User: A site made of exposed strands, with greasy and charged side chains close together, asks a binder to satisfy backbone hydrogen bonds, packing and charge at once. How does a 77-residue minibinder manage that on this FixH family protein from Psychrobacillus soli?

Target: MVLTGCGAEEANHTNHEETTFQEIVVQIQTPEQLPVGEEVVLAAKVSQGEKAVDDADKVEFEVWESGLRDEGQMIEGTLTKDGVYEANYTFDHDGVYYMFAHTTARGLHTMPKQKLTVGSPDLSARITR

Starting binder: QRRRRRWTPPERFPVLARDPSGRIEPYRVELAYREEAEGDDGPNYTIRIPVRSLGRALPRPVRNRLLEDFARYLRRQ

Expert: The structures and binding outcomes described here all come from computation, not measurement. The binder lays its third strand along the target's Gly107 to Met111, and its helix against the target's Asp57, Thr104 and His109. Each variant is built on and compared with the incumbent, the best design so far. Residues are the binder's unless marked as the target's.

User: What happens with I49L and L67F?

Expert: Predicted binding is greatly reduced. Strand residue Ile49 pairs its backbone with target Gly107, while helix residue Leu67 rests on target Gly107, Leu108 and His109. The variant has no reliable placement, so crowding by the phenylalanine ring is only a guess.

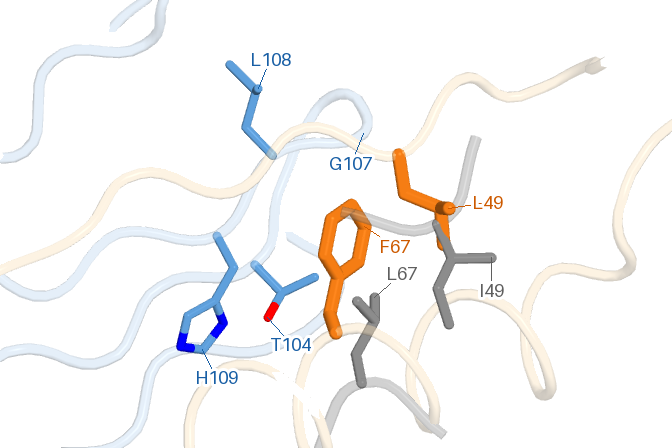
L67F and I49L beside target Thr104, Gly107, Leu108 and His109, with old side chains gray, new ones orange and target residues blue. Only one of the repeated predictions is pictured each time, with dashes for its possible hydrogen bonds; the text goes by what most predictions agree on, which may be fewer bonds.

User: And R34S with R52I?

Expert: This is expected to be a much weaker binder. The two strand arginines form salt bridges, Arg34 with target Glu23 and Arg52 with target Glu17. Neither replacement is charged, which may be why no convincing complex emerges.

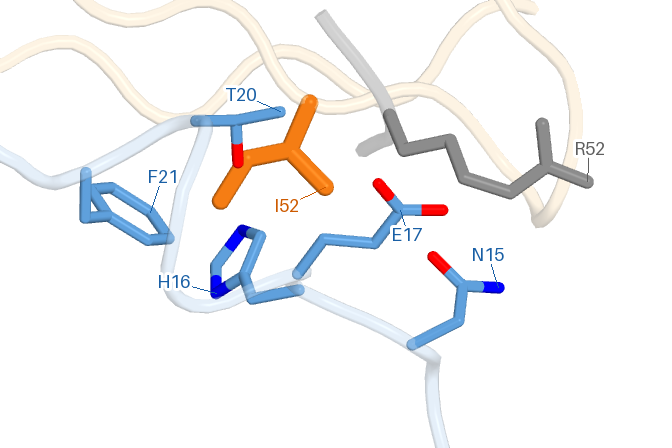
R52I near target Glu17, Thr20 and Phe21, with the variant laid onto the earlier pose.

User: What about I49F and L67M?

Expert: Predicted binding is reduced. Both swaps keep hydrophobic side chains near target Gly107, so greasiness alone seems insufficient there. The docking is too uncertain to reveal new contacts.

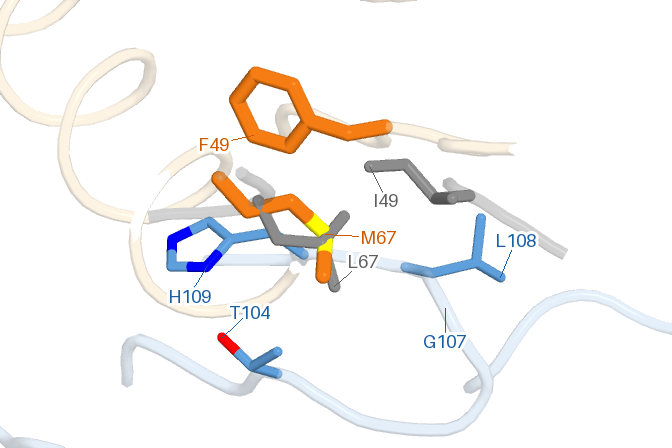
L67M and I49F beside target Thr104, Gly107, Leu108 and His109.

User: How do R60K and E68V fare?

Expert: Predicted binding is essentially unchanged, and the incumbent stays. On the helix, lysine preserves Arg60's salt bridge to target Asp57, suggesting either positive side chain serves. Position 68 only grazes the target before and after. The pose moves, bringing Asp40 to target Tyr98 and Asp41 to target Trp64, without net benefit.

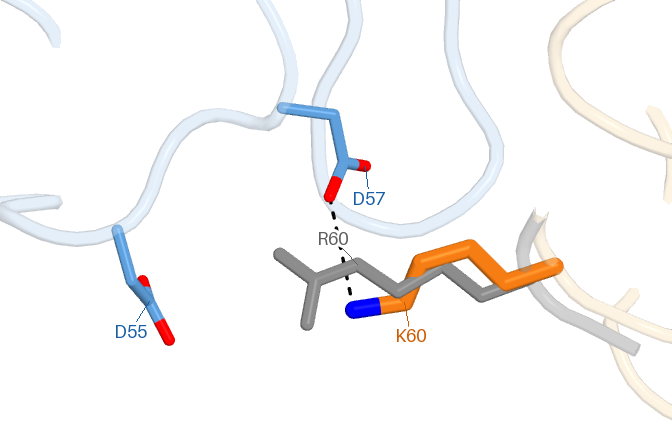
R60K beside target Asp55 and Asp57.

User: What do S53E and N64S do?

Expert: They reduce predicted binding. Strand residue Ser53 has no lasting contact, whereas helix residue Asn64 leans on target Asp57 and Thr104. Serine may be too short to replace it, though there is no dependable pose to check.

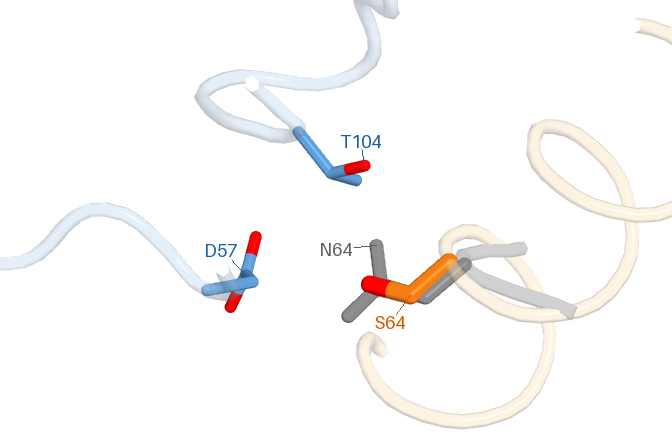
N64S near target Asp57 and Thr104, with the variant laid onto the earlier pose.

User: And D41E with P50K?

Expert: Predicted binding is greatly improved, and this becomes the incumbent. Loop residue Asp41 hydrogen-bonds to target Tyr98 and Lys113, but Glu41 has no steady partner. Position 50 only brushes the target either way, so these contacts don't explain the gain.

However, the strand pairing slides by two residues: Ile47 now pairs with target Met111, Ile49 with target His109, and Tyr45 with target Lys113. Proline lacks a backbone NH and suits strands poorly, so removing it may allow this register, but the two swaps cannot be separated.

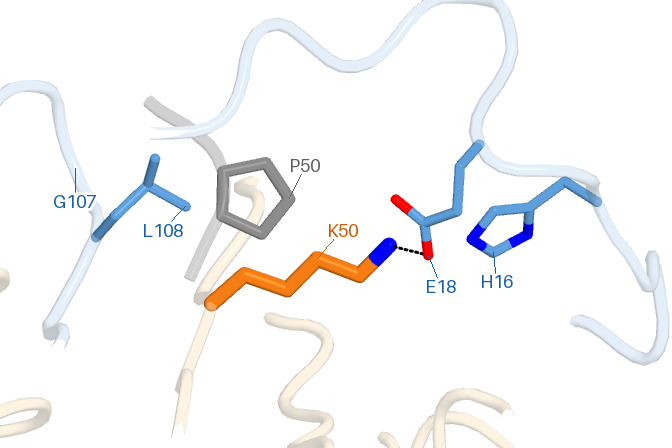
P50K near target His16, Glu18, Gly107 and Leu108, with the old binder laid onto the new pose.

User: What comes of F13M and F70L?

Expert: A much weaker binder is expected. Neither Phe13, in the first strand, nor Phe70, in the helix, steadily touches the target, yet the variant finds no clear pose. The rings may support the binder's own fold.

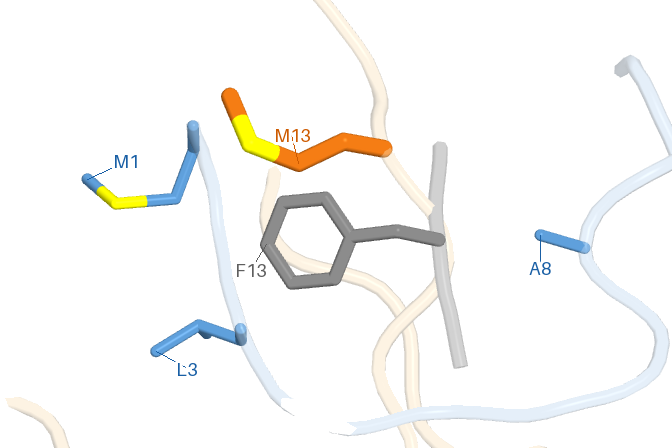
F13M near target Met1, Leu3 and Ala8, with the variant laid onto the earlier pose.

User: How about R63A and A71E?

Expert: Predicted binding is sharply reduced. The helix loses Arg63's contact with target Gly107, and the pose shifts. Glu71 still lies on target His109 and Met111 and reaches target His102, but also approaches target Glu62. Repulsion between the two acids plausibly contributes.

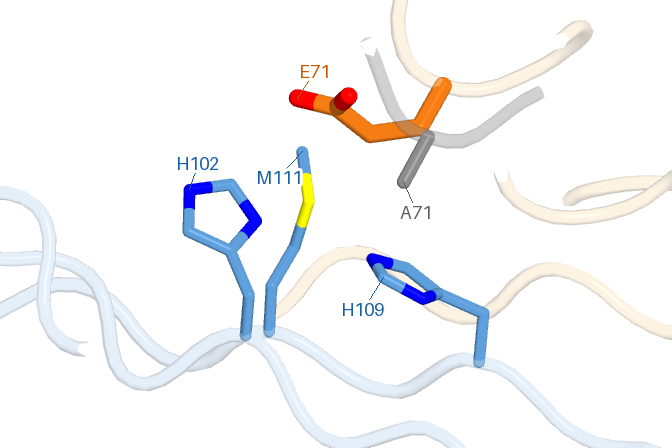
A71E beside target His102, His109 and Met111.

User: And E30L with N64H?

Expert: The variant is expected to bind far more weakly and cannot be placed reliably. Strand residue Glu30 has no regular target partner. Asn64 fits against target Asp57 and Thr104, where a histidine ring may be the wrong shape.

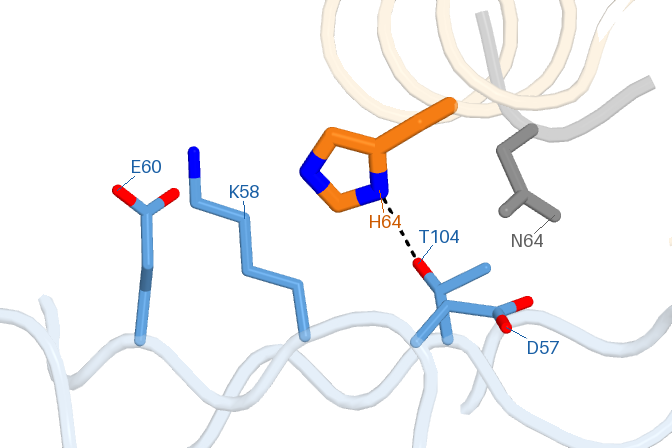
N64H beside target Asp57, Lys58, Glu60 and Thr104.

User: What is the result of N44D and I47V?

Expert: A large reduction in predicted binding. Loop residue 44 loses its hydrogen bond to the backbone of target Lys115. Val47 still touches target Met111 but no longer pairs with its backbone, and Tyr45 lets go of target Phe100 and Lys113. Together, two conservative swaps appear to unzip this end of the strand.

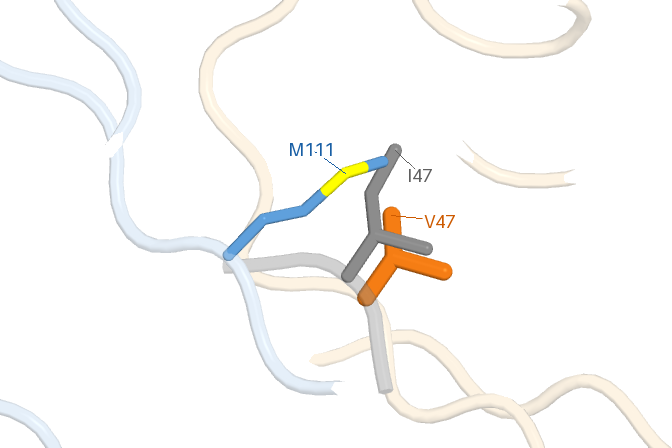
I47V beside target Met111.

User: What about L67Q and A71S?

Expert: Predicted binding is greatly reduced, with no trustworthy pose. Leu67 and Ala71 together cover target Leu108, His109 and Met111. Polar replacements probably suit that patch less well, since they cost more to remove from water.

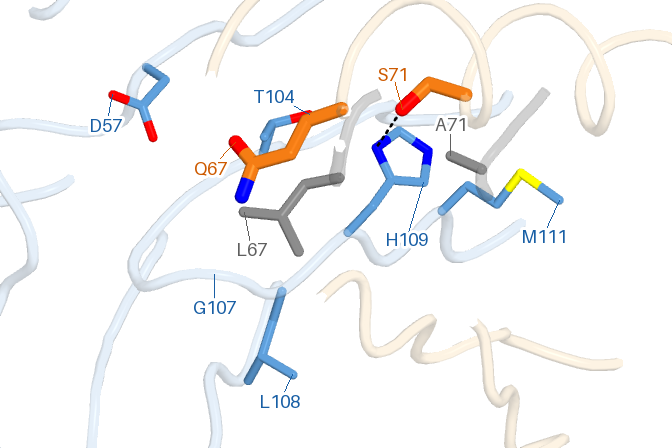
L67Q and A71S beside target Leu108, His109 and Met111.

User: And V51F with E68L?

Expert: This is expected to be a far weaker binder. In the incumbent, Glu68 hydrogen-bonds to target Thr104, which leucine's side chain cannot do, while strand residue Val51 just skims target Gly107. With the variant's placement unresolved, either the lost bond or the added bulk could be responsible.

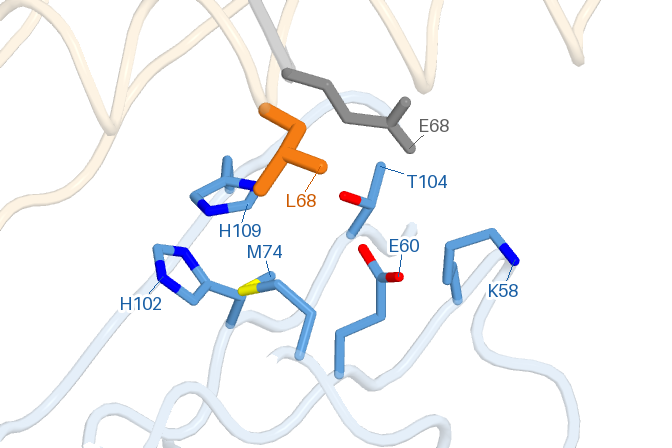
E68L beside target Lys58, Thr104 and His109.

User: How do I49S and R75A fare?

Expert: Predicted binding is greatly improved, and both swaps join the incumbent. Ser49 gives up isoleucine's packing against target His109 but keeps the backbone bond. Helix residue Arg75 forms a salt bridge with target Glu62, yet sits near the positive target Arg69. Ala75 instead nestles against target Phe100 and Met111, and its backbone hydrogen-bonds to target Arg69.

The pose adjusts, with Arg48 settling against target Glu23 and Arg76 against target Arg69, despite the latter pair's like charges. Smaller side chains may permit a closer fit, though neither swap is tested alone.

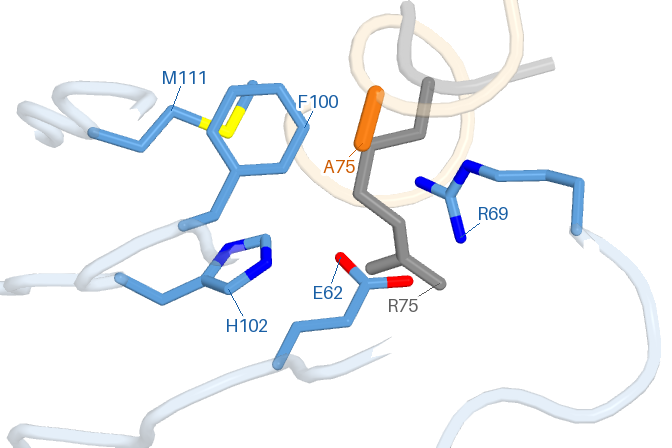
R75A beside target Glu62, Arg69, Phe100 and Met111.

User: What do L67V and L74M do?

Expert: They strongly reduce predicted binding. The shorter Val67 keeps target His109 but loses target Leu108, and Met74 lacks Leu74's faint contact with target Met111. Ala75 also parts from target Arg69 and Met111, suggesting a less well seated helix.

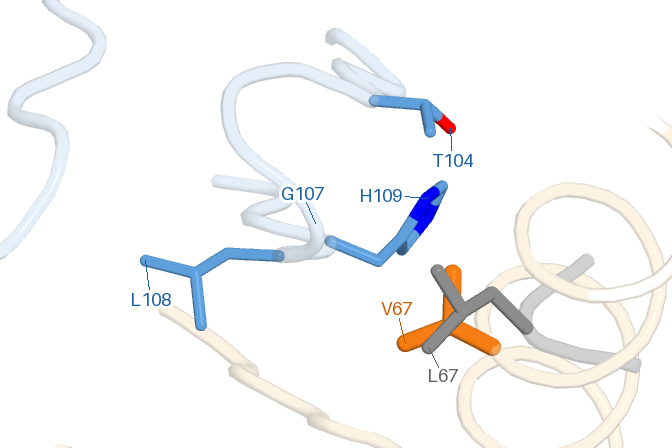
L67V near target Leu108 and His109, with the old binder laid onto the new pose.

User: And K50R with A75R?

Expert: A weaker binder is expected. Position 50 hardly meets target Leu108 either way. Arg75 regains the salt bridge to target Glu62, but loses alanine's contact with target Met111 and again sits near target Arg69. The bridge apparently does not repay those costs, although K50R may contribute.

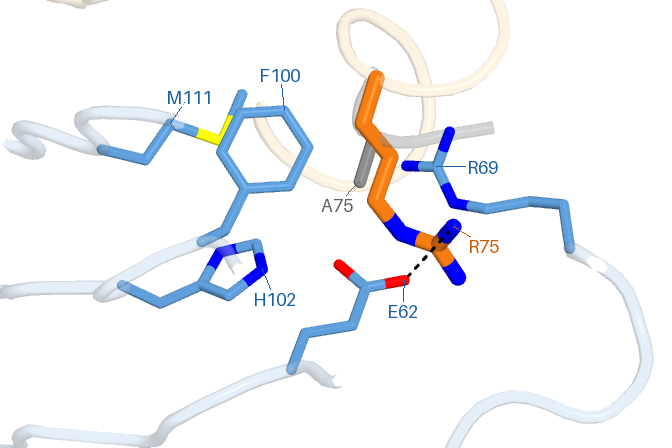
A75R beside target Glu62, Arg69, Phe100 and Met111.

User: What about K50V and A71D?

Expert: Predicted binding is greatly reduced. Val50 loses a marginal contact with target Leu108. Asp71 keeps alanine's packing partners and adds a hydrogen bond to target His109, but Glu68 stops packing against target Lys58, Ala75 leaves target Met111, and Tyr45 loses a hydrogen bond to target Lys113. Burying a charge may cost more than the new bond returns.

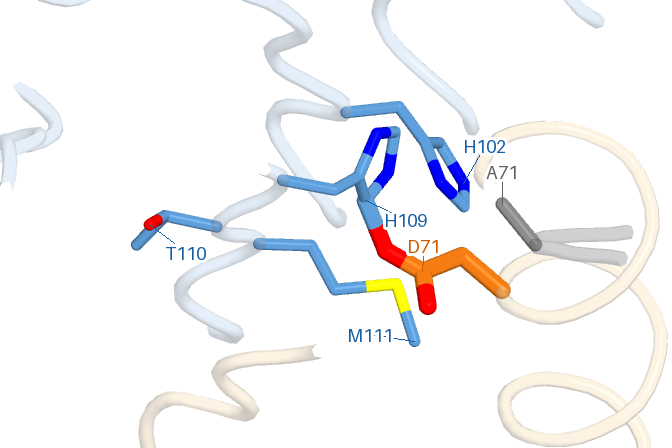
A71D beside target His102, His109, Thr110 and Met111.

User: Which design is best overall, and what does this target want?

Expert: The best carries D41E, I49S, P50K and R75A. It has a confidently modelled interface and is expected to be a much stronger binder than the start.

Final binder: QRRRRRWTPPERFPVLARDPSGRIEPYRVELAYREEAEGDEGPNYTIRSKVRSLGRALPRPVRNRLLEDFARYLARQ

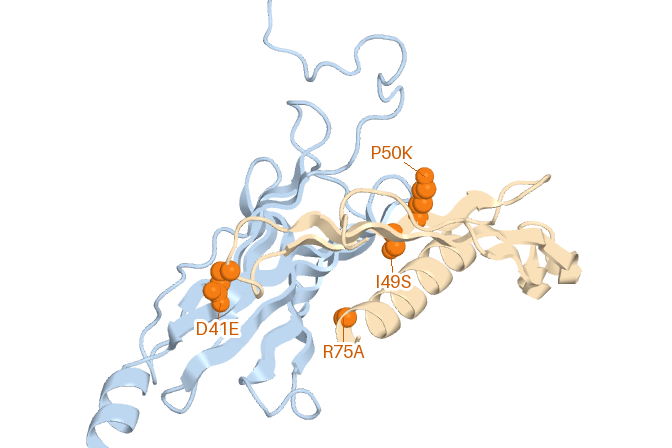
The whole final complex, with the target pale blue, the binder pale orange and side chains that differ from the start as orange spheres.

The predictions favor a strand whose Tyr45, Ile47 and Ser49 pair with the backbone of target Lys113, Met111 and His109, with Asn44 securing the end. Tyrosine and isoleucine add packing, while a small side chain suffices at 49, beside lysine rather than proline at 50.

On the helix, they favor leucine at 67 and alanines at 71 and 75, covering target Leu108, His109, Met111 and Phe100, with asparagine at 64. Complementary charges surround this patch: Arg34 and Arg48 meet target Glu23, Arg60 and Arg63 meet target Asp57, and Glu68 meets target Lys58.

They disfavor acidic or polar residues at 71, arginine at 75, replacing Leu67 or Asn64, and removing Phe13 and Phe70 together. Because every variant carries two swaps, each single-position preference remains an inference.